# Reshaping a minibinder for a Lactococcus transposase-like protein

Our target is a UPF0236 family transposase-like protein from Lactococcus, possibly a single domain: MSFSEETFQIEIRELYIQKFIKKMKQVDREQGALLEKEGWFYKETAERRVMFTFGEVVLVRRCYVKKGKRRYPVDEYLGLEPYSRYSKELLYKIAVTAVDLTCRKAAAHFKELLQLDISKDTVCKARKLATQLYKEREDYRFFTKKNLSRRRLKYFI

Our starting binder has 64 residues: MREILSKLSRWELSDVKIDSFDMLSYEIRKAKRKGISKEEKEEAKKKMKEIIKIMIIVKKLLEQ

Modelled complex:
Amino acid sequence: MSFSEETFQIEIRELYIQKFIKKMKQVDREQGALLEKEGWFYKETAERRVMFTFGEVVLVRRCYVKKGKRRYPVDEYLGLEPYSRYSKELLYKIAVTAVDLTCRKAAAHFKELLQLDISKDTVCKARKLATQLYKEREDYRFFTKKNLSRRRLKYFI
Amino acid sequence: MREILSKLSRWELSDVKIDSFDMLSYEIRKAKRKGISKEEKEEAKKKMKEIIKIMIIVKKLLEQ
């Protein structure tokens, strides 16, 4: 049996997922306690599937209600958009990658390099969102200004 | 097992729900792993059955 870098990376991904889930359980308990002190009531424990830069995770976390409003402290901690299946950081990475590539090519690169199945339509949406949300961040603004002049060099990365 | 779980507060039952779901999810991922031995796969399935029993009890208690 020979060593496989792919197998080893899968093992490490499982460790990332376990560590992340442990931290989210801590956030859920800590932020939930704060919400109860502020008069929010525990309603239910619900599941949410989200893709992160390190893989897909099903979050199981508490929902709190007050006067008809619902809050999920874990989702707020993570900055998740309503109904989004992608983390904020993954959307940012997709947008940055798509500056130099077509949406189809960017999706293929995420699948090959990160083993994340992201549709070309999702890449296109992330690119539009990034134009609006991240246009003033220096990292994104710097890459956008220089990417056209350096496109040939990045072809080989 | 049911007697122990029935003594828990609603909050404590929600913790058991969260933990049991994470444990079940882990065993499912383990059973699907490439290169897993037949013995390890059967052990994971055995653990899944025990975890599901707990999840059913917790669901019923939370619905009361």

The site combines a helical stretch of the target, from Glu6 to Glu36, with strands carrying Tyr42, Thr45, Glu47, Val60 and Arg62. The binder's second helix lies across it. Every structure and every verdict on binding here comes from computation, not from experiment.

All changes are to the binder, and each design is compared with the best so far, which we call the template.

## 1. Arg10→His/Arg29→Leu

Arg10 grazes target Tyr42 and Lys43, while the binder's Arg29 forms a salt bridge with target Glu14. The pair is expected to hurt. No reliable pose emerges, so we cannot tell which lost arginine matters.

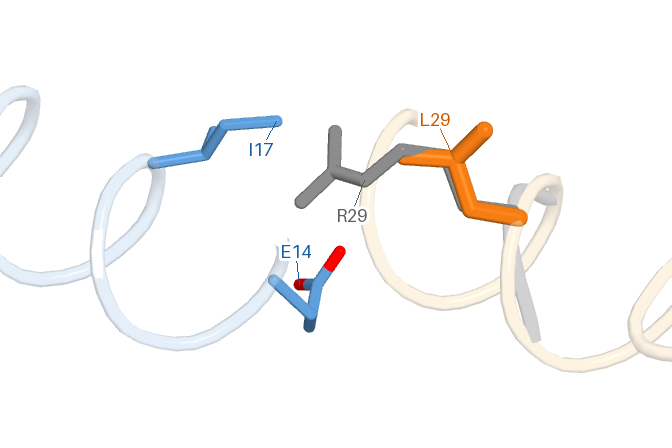
Arg29→Leu overlaid on the template's pose near target Glu14 and Ile17, with the old side chain gray, the new orange and the target blue. Only one of the repeated predictions is pictured each time, with dashes for its possible hydrogen bonds; only those that persist from model to model count as bonds in the text.

## 2. Trp11→Phe/Asp19→Trp

Trp11 rests against target Glu36, Arg62 and Tyr64, and Asp19 pairs with target Lys25. This design is predicted to be damaging, and its placement is uncertain. A smaller ring at 11 or the lost charge at 19 could be responsible.

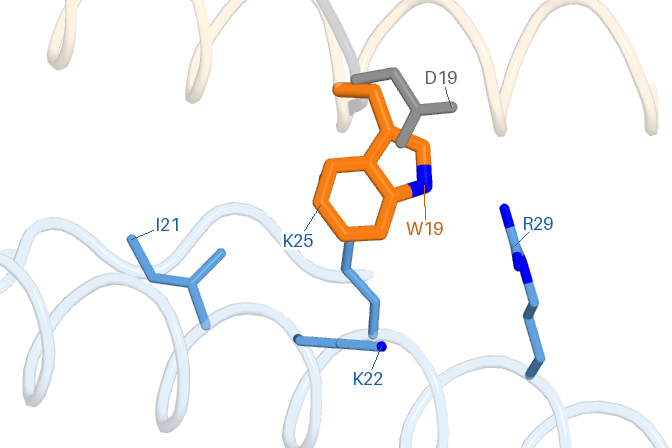
Asp19→Trp overlaid on the template's pose, near target Ile21, Lys25 and Arg29.

## 3. Trp11→Pro

Now only the tryptophan against target Glu36, Arg62 and Tyr64 changes. Proline is expected to hurt, leaving no convincing pose. It probably both sacrifices a broad packing surface and disturbs the helix.

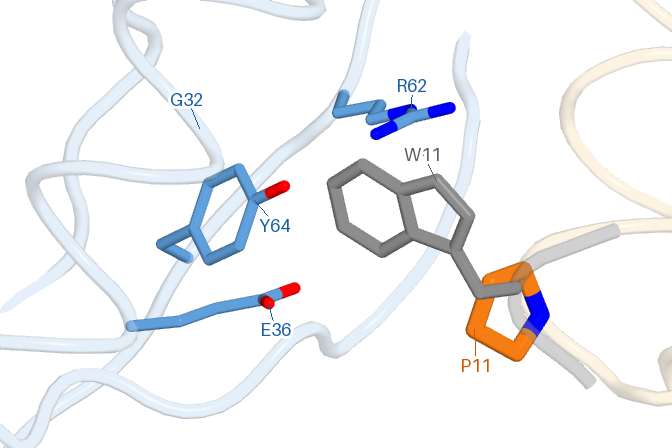
Trp11→Pro with target Gly32, Glu36, Arg62 and Tyr64.

## 4. Trp11→Glu/Ile18→Lys

The same tryptophan changes along with Ile18, which nestles against target Lys25, Thr45 and Arg62. The combination is predicted to be damaging. The model cannot place it confidently, but like charges may repel: Glu11 near target Glu36, and Lys18 near target Lys25 and Arg62.

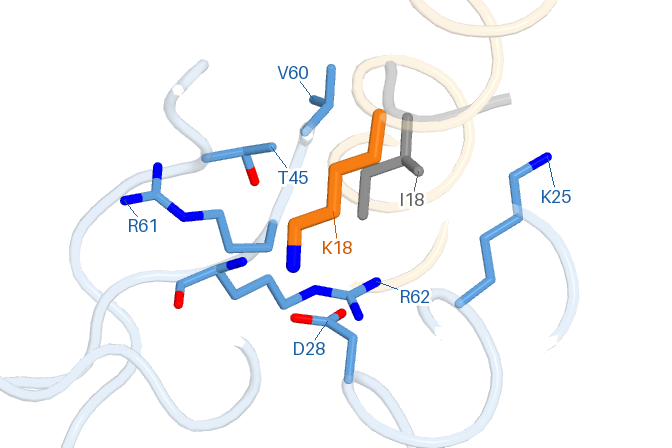
Ile18→Lys overlaid on the template's pose, near target Lys25, Thr45 and Arg62.

## 5. Arg10→Val/Lys17→Arg

Arg10 brushes target Tyr42 and Lys43; Lys17 lies against target Thr45 and hydrogen-bonds to its backbone. Together the changes are expected to hurt, and the pose becomes unreliable. Since position 17 keeps its charge, we might suspect valine, a poor helix former, but neither change is isolated.

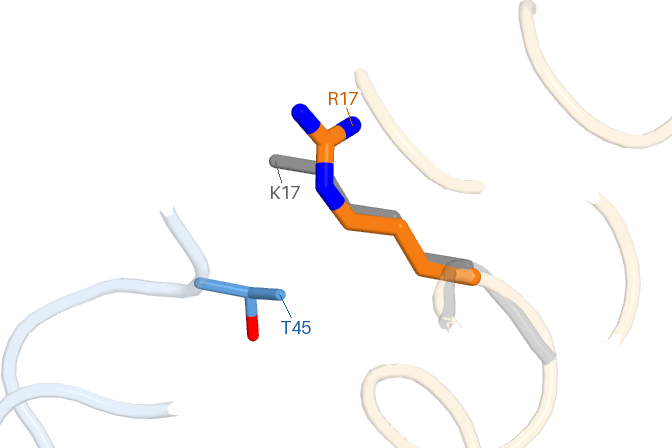
Lys17→Arg beside target Thr45.

## 6. Asp22→Glu/Arg29→Leu

Asp22 touches target Ile21 and pairs with target Lys25, while the binder's Arg29 pairs with target Glu14. These changes are predicted to be tolerated, with no real gain, so the template stays.

Glu22 keeps the aspartate's contacts, and Leu29 packs against target Glu14. Elsewhere, Ser14 gains a hydrogen bond to target Thr45 and Lys17 a salt bridge to target Glu47, while Phe21 leaves target Val58. The salt bridge at 29 seems dispensable here, casting suspicion on His10 in design 1.

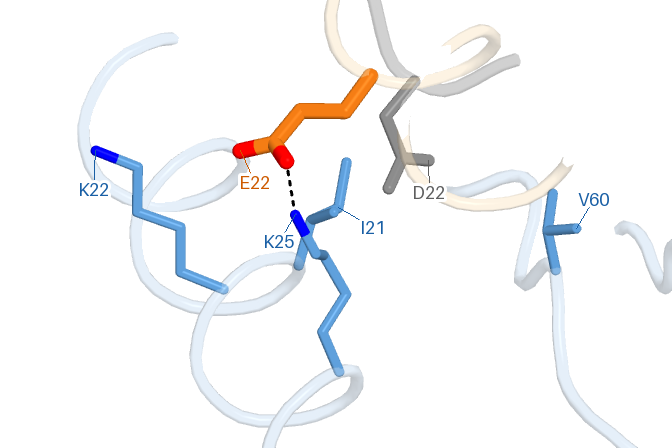
Asp22→Glu with target Ile21, Lys25 and Val60.

## 7. Asp22→Asn

The aspartate against target Ile21 and Lys25 becomes its neutral amide. This is predicted to be advantageous, and it becomes the template.

Asn22 still touches target Ile21 but lets go of Lys25. The contacts alone do not explain the gain. Perhaps a neutral group sits more comfortably beside that hydrophobic residue than either acid does.

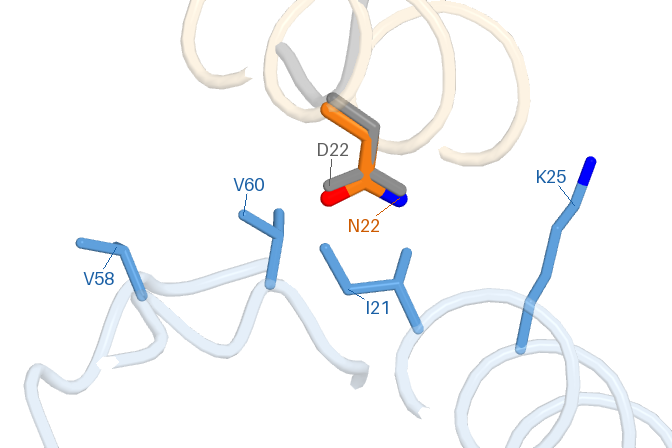
Asp22→Asn with target Ile21, Lys25, Val58 and Val60.

## 8. Asp15→Glu/Lys53→Ala

In this template, Asp15 forms salt bridges with target Lys25, Arg29 and Arg62. Lys53, on the third helix, has no lasting target contact. The changes are expected to make little difference, and we keep the template.

Glu15 preserves the bridges and packs against target Arg62, while Trp11 loses touch with target Arg29. This basic cluster apparently accepts either acid.

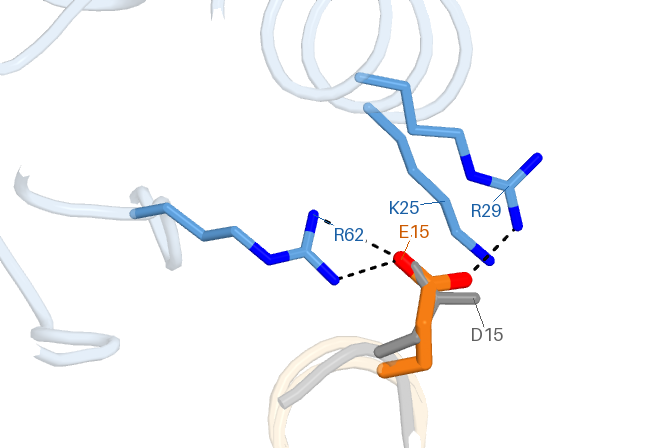
Asp15→Glu with target Lys25, Arg29 and Arg62.

## 9. Ile18→Tyr

Ile18 now sits among target Lys25, Thr45, Val60 and Arg62. Tyrosine is predicted to be severely damaging, with no dependable pose. A space that suits a compact hydrophobic side chain is probably too tight for the ring.

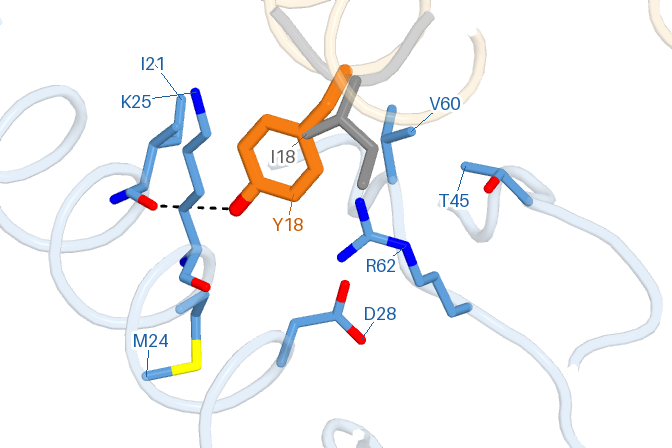
Ile18→Tyr with target Lys25, Thr45, Val60 and Arg62.

## 10. Asp15→Glu/Lys17→Leu

Asp15 faces the basic cluster, while Lys17 hydrogen-bonds to target Thr45 and pairs with target Glu47. The pair is expected to hurt badly, and the model finds no clear placement. Glu15 was tolerated in design 8, so the likelier cause is Leu17, whose side chain can make neither polar interaction.

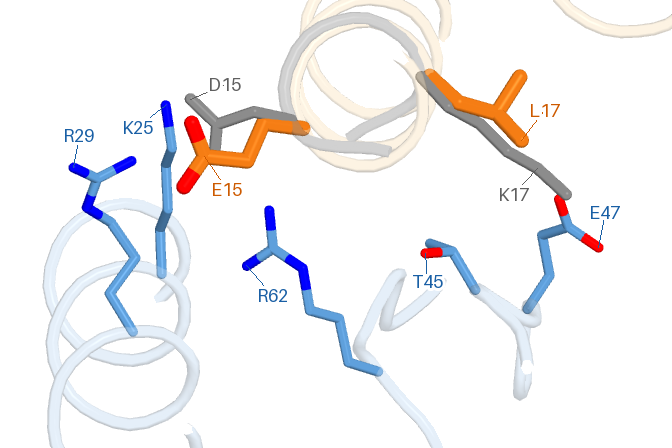
Asp15→Glu/Lys17→Leu overlaid on the template's pose, near target Lys25, Arg29, Thr45, Glu47 and Arg62.

## 11. Phe21→Leu/Lys34→Glu

Phe21 covers target Glu47, Val58 and Val60, and Lys34, in a loop, skims target Glu6. The design is predicted to be tolerated, roughly matching the template, which stays.

Leu21 retains target Glu47 and Val60 but loses Val58, and Glu34 sits near the like-charged target Glu6. Position 21 seems not to need its ring.

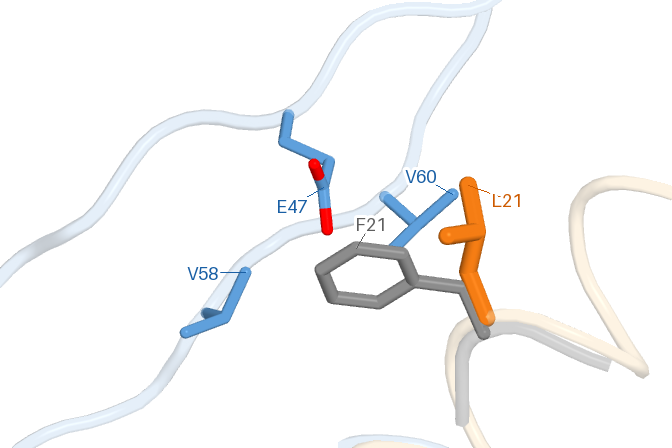
Phe21→Leu with target Glu47, Val58 and Val60.

## 12. Asp15→Ala/Ile18→Asn

These neighbors share target Lys25 and Arg62, Asp15 through charge and Ile18 through packing. Changing both is predicted to be highly damaging. No trustworthy pose remains, plausibly because charge pairing and hydrophobic contact disappear together.

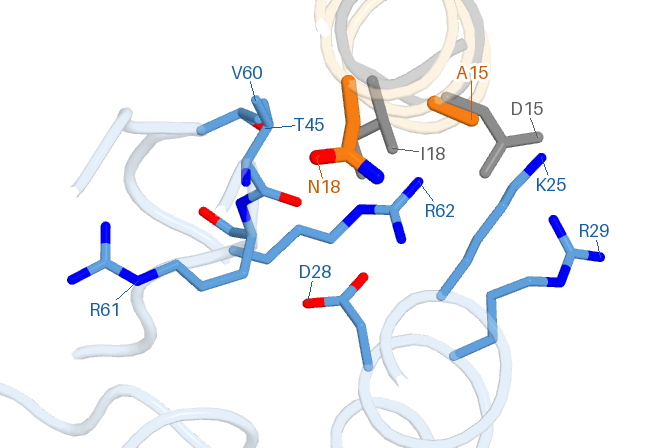
Asp15→Ala/Ile18→Asn overlaid on the template's pose, near target Lys25, Arg29, Val60 and Arg62.

## 13. Lys17→Tyr/Leu62→Gln

Lys17 engages target Thr45 and Glu47, whereas Leu62, on the third helix, has no steady partner. This pair is expected to help greatly, and we carry both changes forward.

Tyr17 lies against target Thr45 and Val60 and hydrogen-bonds to Glu47. Gln62 hydrogen-bonds to target Tyr42. Arg10 and Trp11 now pack on that tyrosine too, and Arg10 bonds to the backbone of target Lys43. Tyrosine may suit these strands by combining packing with a polar tip, which leucine lacks, but we cannot divide the credit between the changes.

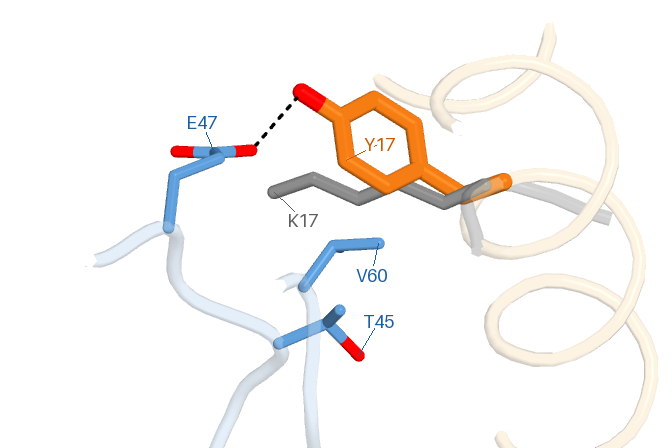
Lys17→Tyr with target Thr45, Glu47 and Val60.

## 14. Ser14→Leu/Phe21→Trp

Ser14 touches target Tyr42 and hydrogen-bonds to target Arg62; Phe21 spans target Glu47, Val58 and Val60. Enlarging both is expected to hurt substantially. The pose is uncertain, but either bulkier side chain could hold the helix off the strands.

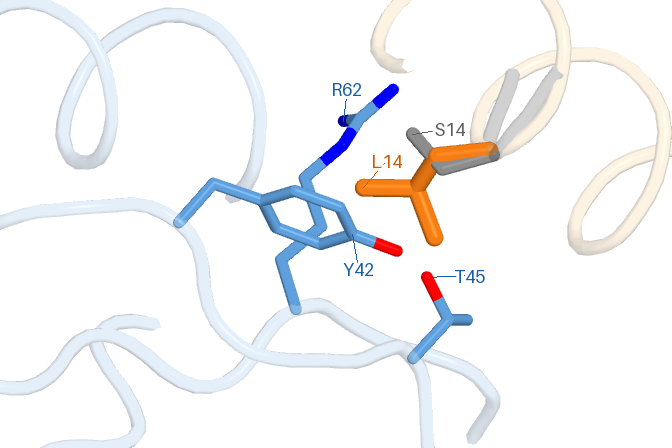
Ser14→Leu overlaid on the template's pose, near target Tyr42, Thr45 and Arg62.

## 15. Asp15→Ala

In the current template, Asp15 bridges to target Arg29 and Arg62. Alanine is predicted to be severely damaging, and the binder has no secure placement. With glutamate tolerated earlier, this single change suggests that the negative charge is what matters.

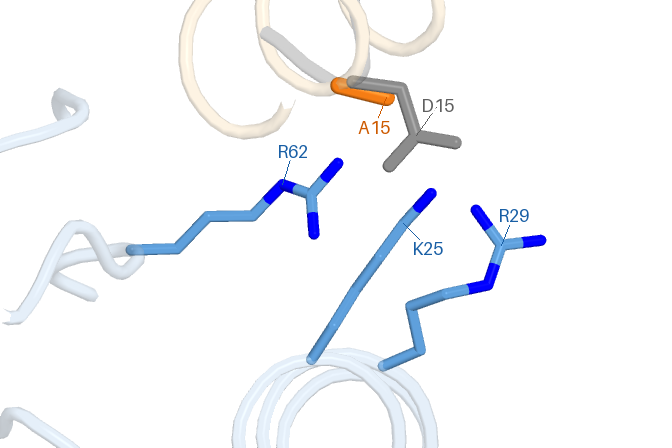
Asp15→Ala overlaid on the template's pose, near target Lys25, Arg29 and Arg62.

## 16. Ser14→Gly/Phe21→Ala

We return to Ser14, against target Tyr42 and Arg62, and Phe21, over target Glu47, Val58 and Val60. Shrinking both is predicted to be advantageous, giving a new template.

Gly14 only grazes the target, and Ala21 keeps just target Val60. However, Arg10 gains a hydrogen bond to the backbone of target Tyr42. Trp11 trades that tyrosine for target Glu36, and its backbone bonds to target Arg62. Less bulk may let the helix seat better, though neither change is tested alone.

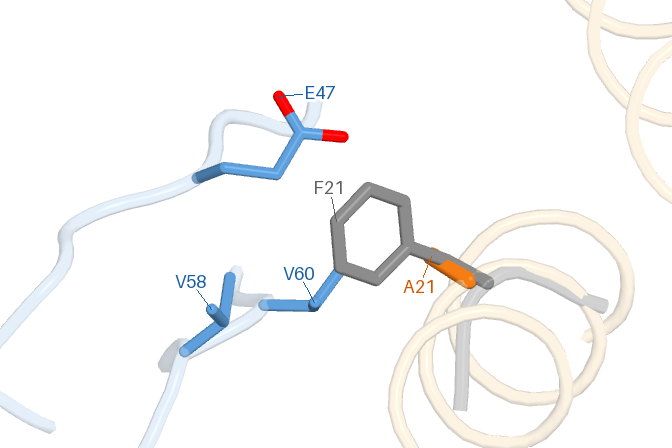
Phe21→Ala with target Glu47, Val58 and Val60.

## 17. Trp11→Pro/Gly14→Ile

Trp11 now lies against target Arg29, Gly32, Glu36 and Arg62, while Gly14 just skirts target Tyr42, Thr45 and Arg62. We find a design expected to hurt badly, without a credible pose. Proline was already unfavorable alone, and isoleucine may add crowding.

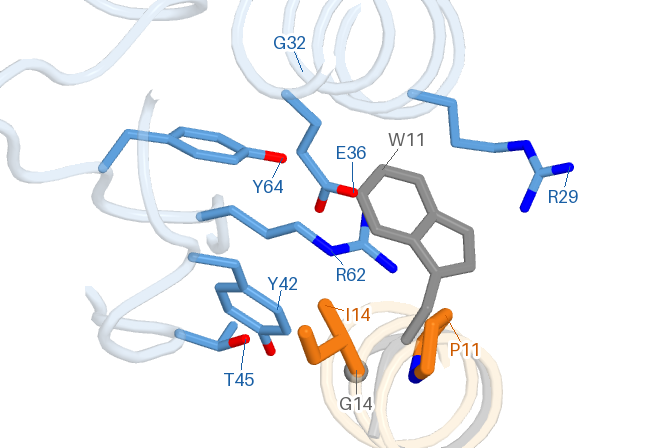
Trp11→Pro/Gly14→Ile with target Arg29, Glu36, Tyr42, Thr45 and Arg62.

## 18. Arg10→Leu/Ile18→Lys

Arg10 packs on target Tyr42 and bonds to the backbone there and at Lys43. Ile18 sits among target Lys25, Thr45, Val60 and Arg62. The changes are predicted to be highly damaging, with the placement unresolved. Leucine cannot make those side-chain hydrogen bonds, and lysine brings positive charge into basic surroundings; either could explain it.

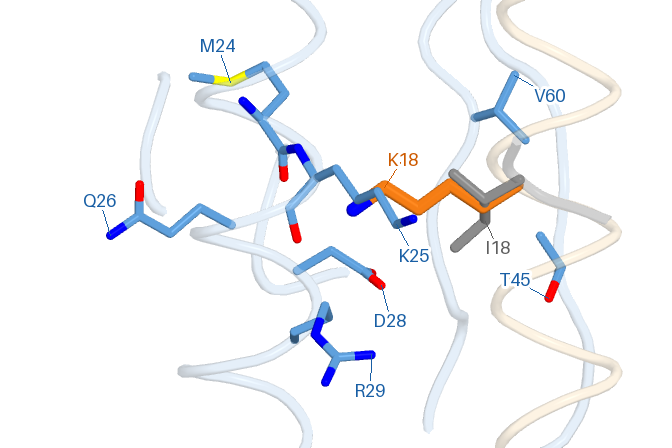
Ile18→Lys overlaid on the template's pose, near target Lys25, Asp28, Thr45 and Val60.

## What this target wants

The best binder overall is design 16: MREILSKLSRWELGDVYIDSANMLSYEIRKAKRKGISKEEKEEAKKKMKEIIKIMIIVKKLQEQ

It carries Ser14→Gly/Lys17→Tyr/Phe21→Ala/Asp22→Asn/Leu62→Gln, has a confidently modelled interface, and is predicted to bind far better than the start.

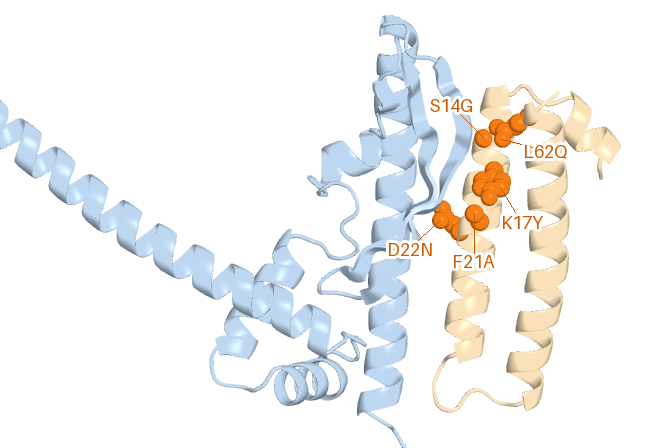
The final complex, with the target pale blue, the binder pale orange and side chains that differ from the start as orange spheres.

The predictions favor a second helix with tryptophan at 11 for broad packing, an acid at 15 facing target Arg29 and Arg62, and compact, hydrophobic isoleucine at 18. Along the target's strands, they favor residues that can hydrogen-bond: Arg10, Tyr17 and the third helix's Gln62, though none was tested alone. They also prefer small residues at 14 and 21, taken together, and neutral asparagine at 22. The binder's salt bridges from positions 29 and 34 appear more negotiable.

The models argue against proline at 11, losing the charge at 15 and an aromatic ring at 18. With less certainty, because the changes came in pairs, they discourage bulk at 14, leucine at 17, polar or charged residues at 18, and replacing Arg10.